# Mutating a minibinder against phosphoribosylglycinamide formyltransferase 1

The target was phosphoribosylglycinamide formyltransferase 1 from Parvularcula.

Target sequence: MSFERRLIFLCGEAEGEAFQNHVEKLDAGLETVWCSSVASLDLVTRSGGHRTRLISFLTDVIVPDEIIQRLRPKPINIHPGPPEYPGAHGLTFAIFNGASHYGVTVHEMTAKVDDGPILMVDRFPLPGDAELVPYGNEVYARAVALADHVIHHCVRTEGPMPHARGEAWSKHHCTRRRLKALLTAQDYLTPSDQERLIRAAGPLLEKPEKAAKGHG

Starting binder: MSILKKLFDSNIKTLKEKAEKSDGELADLYLDIAKLIKKKFDELRHKNSWYYIFYKMYVSDEIDD

A model of the two together, with the target as the first chain:
Amino acid sequence: MSFERRLIFLCGEAEGEAFQNHVEKLDAGLETVWCSSVASLDLVTRSGGHRTRLISFLTDVIVPDEIIQRLRPKPINIHPGPPEYPGAHGLTFAIFNGASHYGVTVHEMTAKVDDGPILMVDRFPLPGDAELVPYGNEVYARAVALADHVIHHCVRTEGPMPHARGEAWSKHHCTRRRLKALLTAQDYLTPSDQERLIRAAGPLLEKPEKAAKGHG
Amino acid sequence: MSILKKLFDSNIKTLKEKAEKSDGELADLYLDIAKLIKKKFDELRHKNSWYYIFYKMYVSDEIDD
């Protein structure tokens, strides 16, 4: 009987609280819920997913298809990479490969990770000397700007966001396995590729002091 | 621990800079996120903080405290 609409944010706690505050400023009557897990998402959607929009933001939580199918309007995900870099660790691969651009993608959520219809893409230059952390902060900030746009849309209407024209996901996902293989090969890279890997992987390549490590 | 704090501080600085170049509600959103990350730093490490998860996605495959 209740048909009040709501938004569910699937993301980190700080972001969830900020997004709920943001919605409250735009429409104080619109119910919002923050979730950080499949279990909490299942619980809050079990009794009804009609008039419930899920917005996921920079999360590694994979939403099962049965939960996706409960939710209308269709869930929206914000991915911290352009369509050229689906999957995990896209920024590291982009920096290491010398990509000229990076980006953030808004897309409809489907059962396949980073495979749903693309709604928006923000592409921006990736300088040749970019480093993971400072540039990653820029990617994050641009993802927040796209989240602001998505929130405004979802507050104003239950209607779909238009599909982006001429955009398609790469068929080759970035994966943890591929990243591990690259890091494992570090000592066999050319000096130029080692420098590039340092910029792409950042502080994870910092080593203990020589005395603790170099006796092998 | 100090690496994670450096990552959060770097992100907070960037968000504040973005807010200065933004207007209206977007500026407020940047500042609110920066404030909440700073406030929840220790708790966020243990509760799937997005920045800790983001760091894991891009630099490490470990989730350490």
């Amino acid at each position: 009987m209740s048909f009040e609409r709501r938004l569910i944010f699937l993301c980190g706690e700080a972001e969830g609280e900020a997004f709920q505050n943001h919605v409250e400023k735009l429409d104080a009557g619109l119910e919002t819920v923050w979730c950080s897990s499949v279990a909490s998402l299942d619980l809050v959607t079990r009794s009804g997913g009609h008039r419930t929009r899920l917005i996921s933001f920079l999360t590694d939580v994979i939403v099962p298809d049965e939960i996706i199918q409960r939710l209308r309007p269709k869930p929206i995900n914000i991915h911290p990479g352009p369509p050229e870099y689906p999957g995990a660790h896209g920024l590291t691969f982009a920096i290491f490969n010398g990509a000229s651009h990076y980006g953030v993608t808004v897309h409809e959520m489907t059962a396949k990770v980073d495979d749903g219809p693309i709604l928006m893409v923000d592409r921006f230059p990736l300088p040749g000397d970019a480093e993971l952390v400072p540039y990653g902060n820029e990617v994050y900030a641009r993802a927040v700007a796209l989240a602001d746009h998505v929130i405004h849309h979802c507050v104003r209407t239950e209607g779909p966001m238009p599909h982006a024209r001429g955009e398609a996901w790469s068929k080759h996902h970035c994966t943890r396995r591929r990243l591990k293989a690259l890091l494992t090969a570090q000592d066999y890279l050319t000096p130029s590729d080692q420098e590039r890997l340092i910029r792409a992987a950042g502080p994870l390549l910092e080593k203990p002091e020589k005395a603790a490590k170099g006796h092998g | 621990m100090s690496i994670l704090k450096k990552l959060f501080d770097s992100n907070i600085k960037t968000l504040k800079e973005k807010a200065e170049k933004s207007d209206g509600e977007l500026a407020d959103l940047y500042l609110d996120i920066a404030k909440l990350i700073k406030k929840k730093f220790d708790e966020l490490r243990h509760k799937n903080s997005w920045y800790y998860i983001f760091y894991k996605m891009y630099v490490s495959d470990e989730i350490d405290d």

All structures and binding changes here were computed predictions, not laboratory measurements.

## Contacts across the binder's helices

We began with Leu7→Asp + Ser10→Thr in the binder's first helix, where leucine rested on target Val133 and serine hydrogen-bonded to target Asn137. This mutant was expected to be a weaker binder. Threonine still bonded to Asn137, but aspartate put a charge against greasy Val133, a plausible cost.

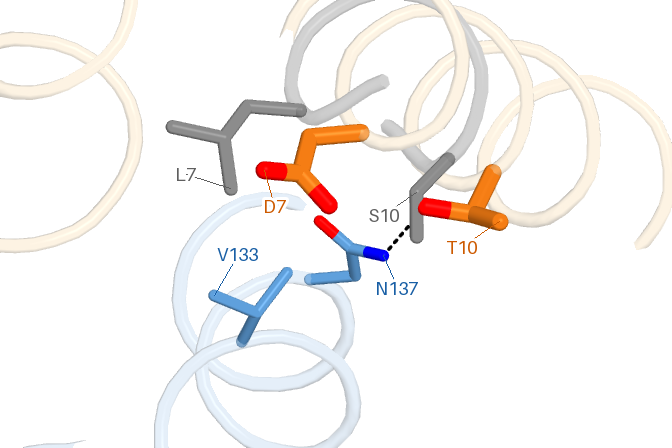
Leu7→Asp + Ser10→Thr beside Val133 and Asn137, with old side chains gray, new ones orange and target residues blue. The close-ups each come from a single predicted structure, whose polar contacts are dashed; the text follows the consensus of the predictions, so the two can differ.

Next came Leu26→Gln + Trp50→Phe. In helix 2, Leu26 lay against target Ala145 and Asp148; in helix 3, Trp50 touched target Glu15, Leu58 and Tyr140. The pair was predicted to be helpful, and this became the working design. Glutamine hydrogen-bonded to Asp148, while the smaller ring kept Leu58 and Tyr140. Either mutation might explain the gain.

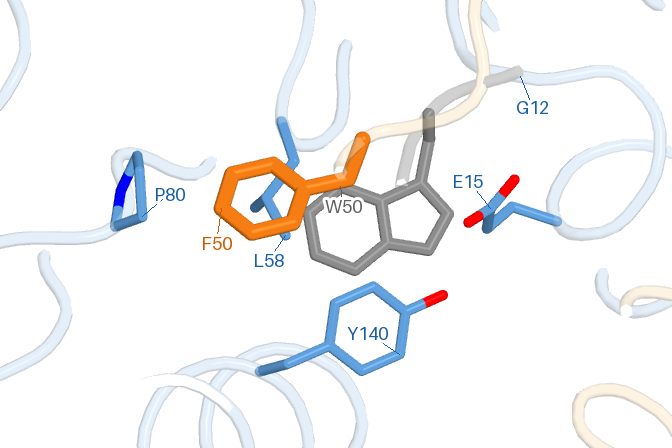
Trp50→Phe among target Glu15, Leu58, Pro80 and Tyr140.

Lys40→Tyr + Met57→Arg replaced a lysine salt-bridged to target Glu13 and Glu17 and a methionine touching target His89. The mutations were predicted to be harmless, but without a gain we left them behind. Tyrosine hydrogen-bonded to Glu17, perhaps offsetting the lost bridges, while arginine sat by the like-charged target Arg176.

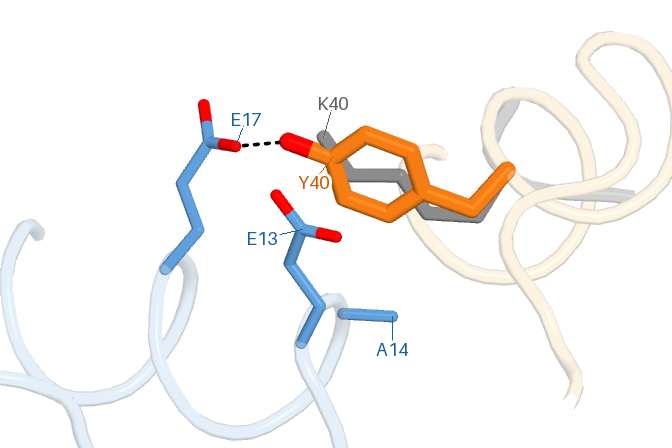
Lys40→Tyr near target Glu13, Ala14 and Glu17.

In Ala27→Ser + Asn48→Thr, the alanine had no stable target contact, and the loop asparagine touched target Ser36. The prediction was for weaker binding. The binder shifted, Thr48 only grazed the target, and binder Phe50 left target Leu58. Branched threonine may have reshaped the loop.

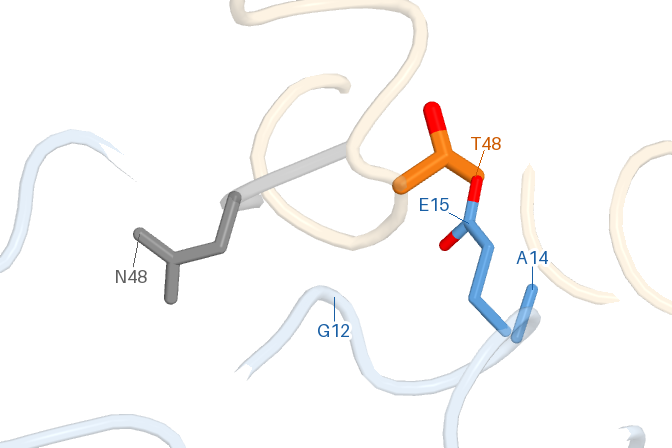
Asn48→Thr near target Gly12, Ala14 and Glu15, with the old binder overlaid on the new pose.

Arg45→Ala + Tyr58→Phe altered a loop arginine paired with target Glu13 and a helix 3 tyrosine that hydrogen-bonded to target His89. Together they were predicted to be harmful. The binder moved, Ala45 made no lasting contact, and Phe58 lay against target Leu132 and Leu204. Losing two polar anchors probably mattered.

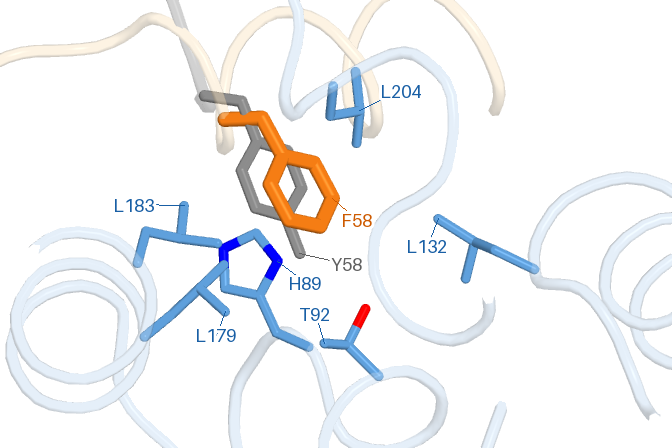
Tyr58→Phe among target His89, Leu132, Leu179 and Leu204.

## The binder's ends and its second helix

Near the chain ends we tried Ile3→Val + Asp64→Gln. Isoleucine just brushed target Lys207, and aspartate had no regular partner. Predicted binding hardly moved. Valine skimmed target Pro203 and glutamine stayed free, so little seemed to be at stake.

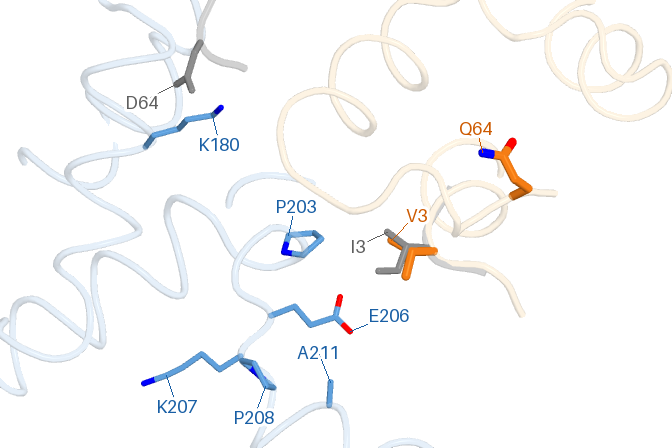
Ile3→Val + Asp64→Gln with nearby target residues, including Pro203 and Lys207.

Glu25→Leu + Glu62→Gln removed two acids, the first grazing target His22, Leu26 and His152, the second target Arg176. This too was predicted to be harmless. Leucine settled against target Lys25 and Leu26, but binder Asp28 lost its salt bridge to Lys25, possibly an even trade.

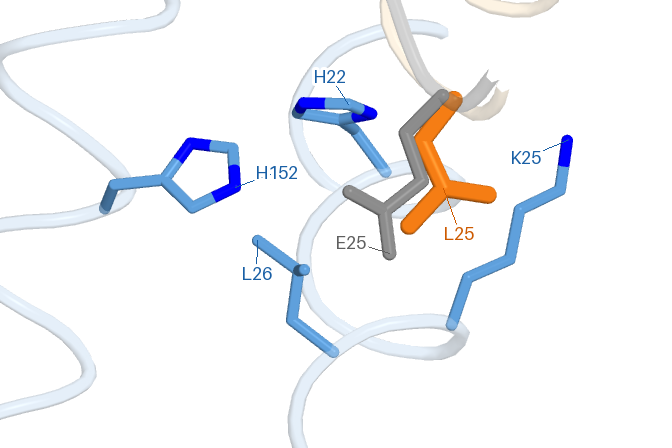
Glu25→Leu near target His22, Lys25, Leu26 and His152.

With Gln26→Lys + Leu29→Ile, we changed the partner of target Asp148 and a leucine nestled among target Ala18, Phe19, His22, Val144 and Asp148. The mutant was expected to bind about as well. Lysine found no stable partner despite the nearby acid, while isoleucine kept Phe19, His22 and Val144, apparently enough.

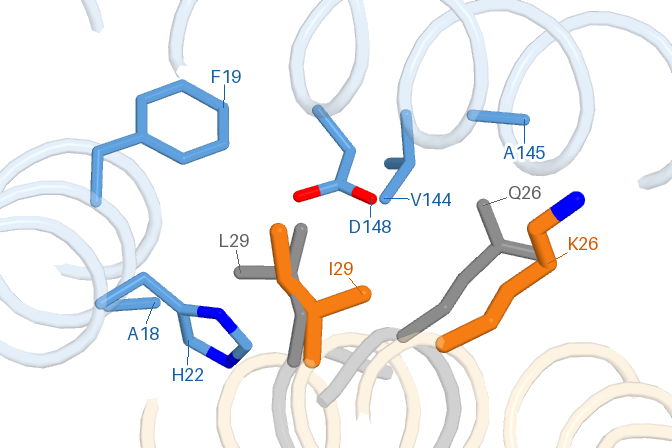
Leu29→Ile + Gln26→Lys near target Phe19, His22, Val144 and Asp148.

Ile33→Met + Asn48→Thr paired a helix 2 residue touching target Ala18 and Val144 with the loop residue by target Ser36. The predicted effect was neutral. Flexible methionine also reached target Glu15, Phe19 and Tyr140, while threonine again made only glancing contact. Either methionine compensated, or Thr48 alone did not explain the earlier loss.

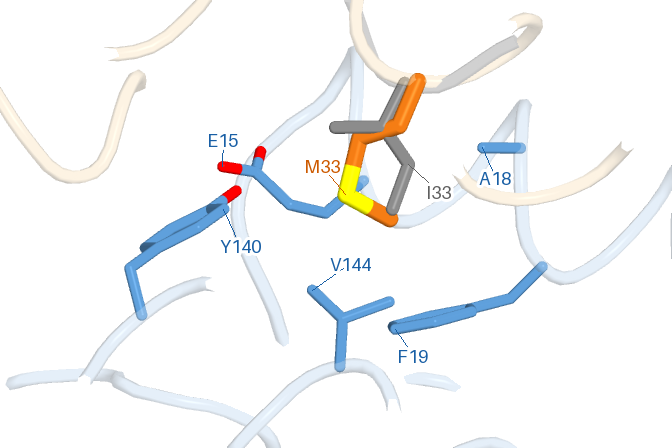
Ile33→Met among target Glu15, Ala18, Phe19, Tyr140 and Val144.

Then came Gln26→Leu + Ile37→Gln, at the Asp148 hydrogen bond and at an isoleucine skimming target Ala14 and Tyr140. The pair was predicted to be harmless. Leucine returned to target Ala145 and Asp148, and Gln37 hydrogen-bonded to Tyr140. This hinted that Phe50 had supplied the earlier gain, though no mutant isolated it. The working design remained unchanged.

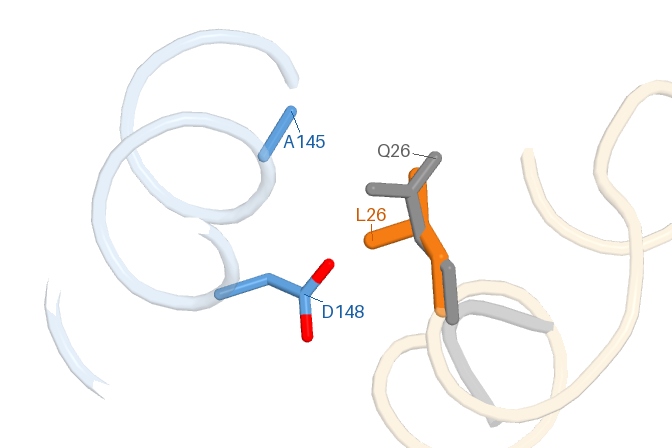
Gln26→Leu beside target Ala145 and Asp148.

## Around target Tyr140 and Ala141

Ser49→Val + Phe50→Tyr changed a loop serine brushing target Gly12 and Glu15, and the ring lying on target Leu58 and Tyr140. The mutant was expected to be a far weaker binder. The pose changed, and neither new residue held a contact. Perhaps the site accepted tryptophan or phenylalanine but could not satisfy a hydroxyl; valine may also have strained the loop.

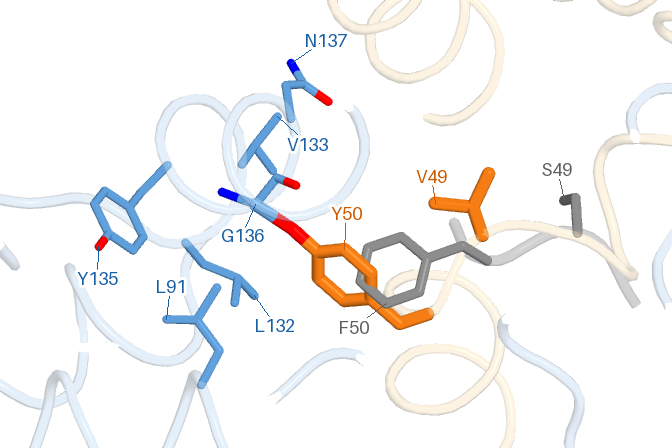
Phe50→Tyr + Ser49→Val with target Leu91, Leu132, Val133 and Asn137, the old binder overlaid on the new pose.

We turned to Tyr30→Ile + Asp32→Asn in helix 2. Tyrosine covered target Ala141 and Val144 and hydrogen-bonded to the Ala141 backbone; aspartate touched target Ala18 and bonded to Asn21. These mutations were predicted to be very harmful. The binder shifted, and both replacements scarcely reached the target. Isoleucine, shorter and without a hydrogen-bond donor, probably could not stand in for tyrosine.

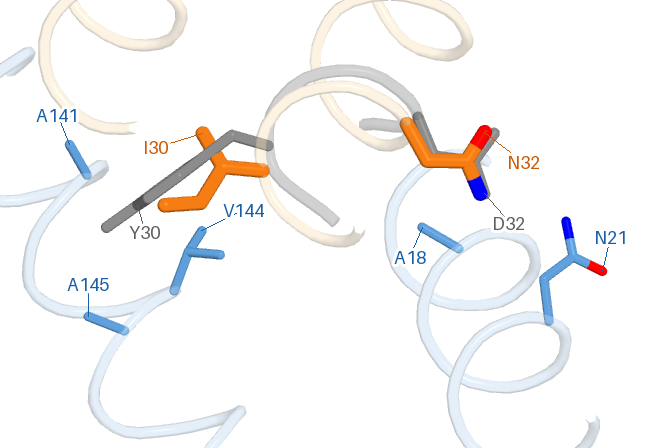
Tyr30→Ile + Asp32→Asn near target Ala18, Asn21, Ala141 and Val144.

In helix 3, Tyr51→Pro + Met57→Arg replaced a tyrosine hydrogen-bonded to target Asn137 and the methionine on target His89. A stronger binder was predicted, and it became the working design. Proline sat against target Tyr140, and arginine now formed a salt bridge with target Asp60 and bonded to the Ala88 backbone. Binder Asn48 and Phe50 gained hydrogen bonds to target Glu13 and Glu15. Since Arg57 had brought no gain alongside Tyr40, proline may have set the start of the helix so that arginine could reach Asp60.

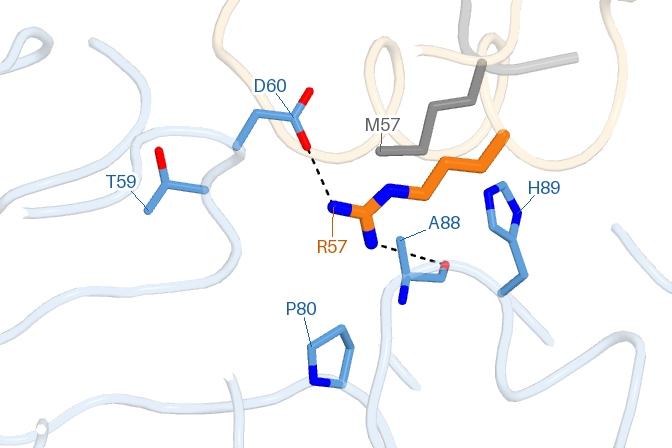
Met57→Arg near target Asp60, Ala88 and His89, with the old binder overlaid on the new pose.

Phe50→Ser + Ile53→Glu changed the ring now touching target Leu58, Pro80 and Tyr140, and an isoleucine against target Thr59 and Asp60. The mutant was expected to bind more weakly. Both positions disengaged as the binder moved. Serine was probably too small to fill the site, and Asp60 may have repelled glutamate.

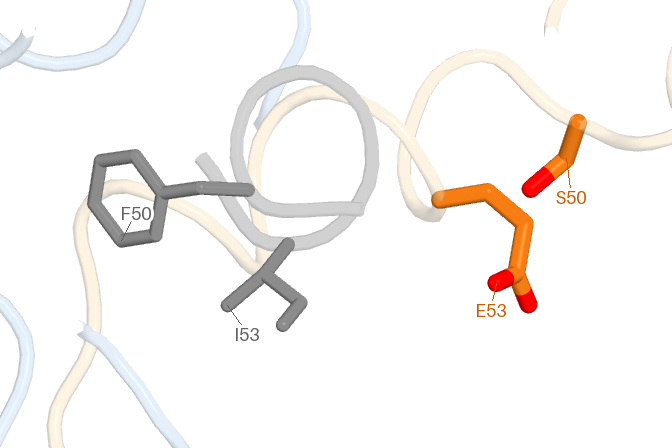
Phe50→Ser + Ile53→Glu, with the old binder overlaid on the new pose and no target residue close enough to draw.

Tyr30→Trp + Lys56→Leu involved the tyrosine on target Ala141 and Val144 and a helix 3 lysine salt-bridged to target Asp60. The combination was predicted to be harmful. Tryptophan preserved tyrosine's contacts, including the backbone bond, but leucine lost touch and the pose shifted. The missing bridge or the bulkier ring could have been responsible.

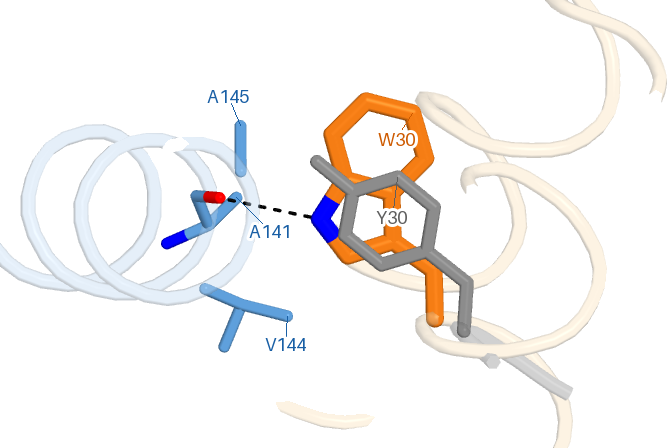
Tyr30→Trp beside target Ala141, Val144 and Ala145.

## Binder helices 1 and 2

For Asp32→Leu + Leu36→Tyr, the aspartate had bonded to target Asn21, and the leucine had rested on target Ala14, Glu17 and Ala18. We obtained a mutant expected to be a weaker binder. Tyrosine kept those neighbours, but the Asn21 bond vanished and helix 3 lost some contacts. The lost bond or crowding by tyrosine might explain it.

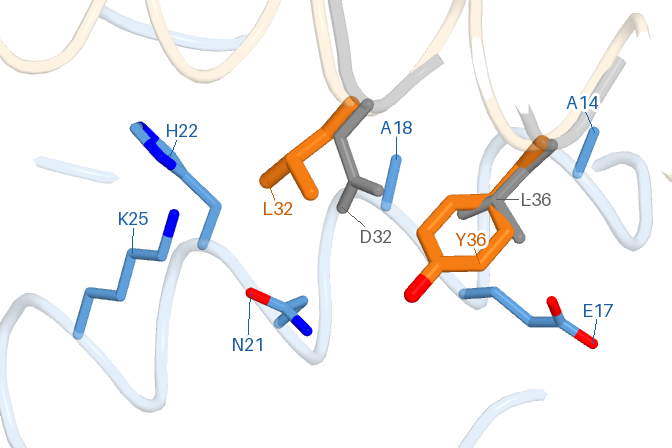
Leu36→Tyr + Asp32→Leu near target Ala14, Glu17, Ala18 and Asn21.

Leu7→Glu + Tyr30→Val revisited the leucine on target Val133 and the tyrosine on target Ala141 and Val144. The predicted harm was large. No reliable binding arrangement emerged, so new contacts could not be read. Still, the result echoed the earlier mutants with an acid at 7 or a short branched residue at 30.

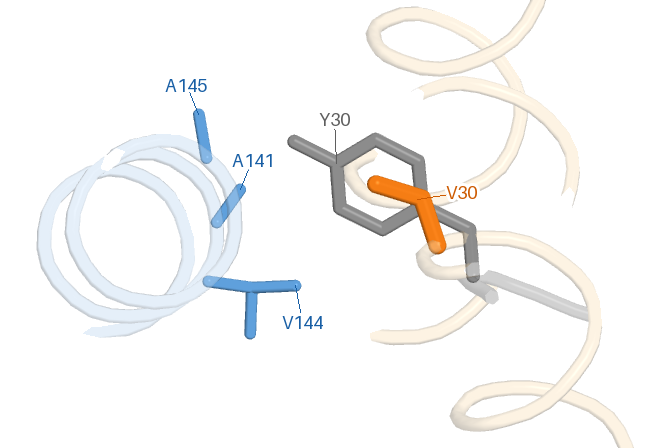
Tyr30→Val with target Ala141, Val144 and Ala145.

Asn11→Val + Gln26→Leu changed a helix 1 asparagine touching target Tyr140 and the glutamine bonded to target Asp148. Both together were predicted to be harmless, with no gain to keep. Valine touched target Asn137 and Tyr140, and leucine again met Ala145 and Asp148, suggesting that nonpolar contact served equally well.

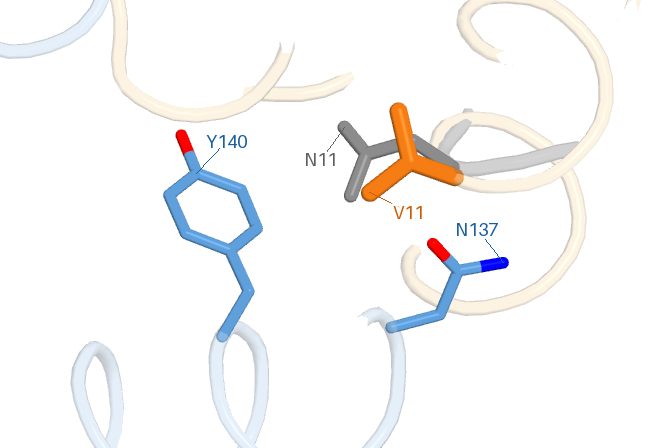
Asn11→Val beside target Asn137 and Tyr140.

## The whole interface

The best design carried Leu26→Gln + Trp50→Phe + Tyr51→Pro + Met57→Arg. It was expected to be a stronger binder than the starting one, and its interface was modelled with confidence.

Final binder: MSILKKLFDSNIKTLKEKAEKSDGEQADLYLDIAKLIKKKFDELRHKNSFPYIFYKRYVSDEIDD

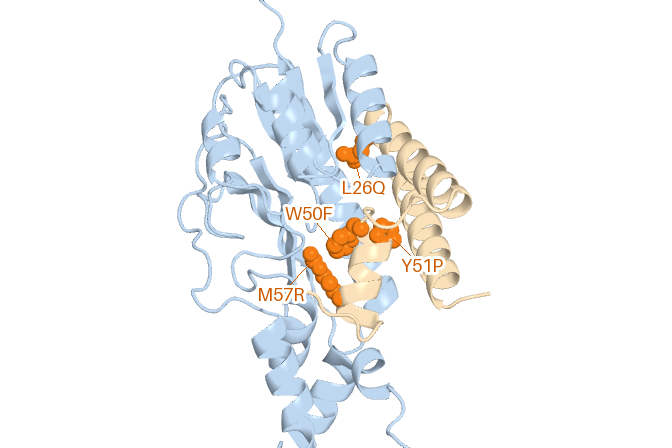
The final complex, with the target pale blue, the binder pale orange and mutated side chains as orange spheres.

So what did this target want? Mutations came in pairs, so each lesson was an inference. The predictions favored two aromatic anchors on the binder: Tyr30, covering target Ala141 and Val144 while bonding to the backbone, and Phe50, against target Leu58, Pro80 and Tyr140. They favored Pro51 together with Arg57, with both Arg57 and Lys56 pairing with target Asp60. Nonpolar residues suited binder positions 7, 29, 33 and 36, and the predictions supported keeping the polar contacts of binder Asp32, Arg45 and Tyr58. Positions 3, 11, 25, 26, 37, 40, 62 and 64 appeared tolerant.

The things to avoid, by these predictions, were acids facing target Val133 or Asp60, short branched side chains at binder position 30, and serine or tyrosine at position 50.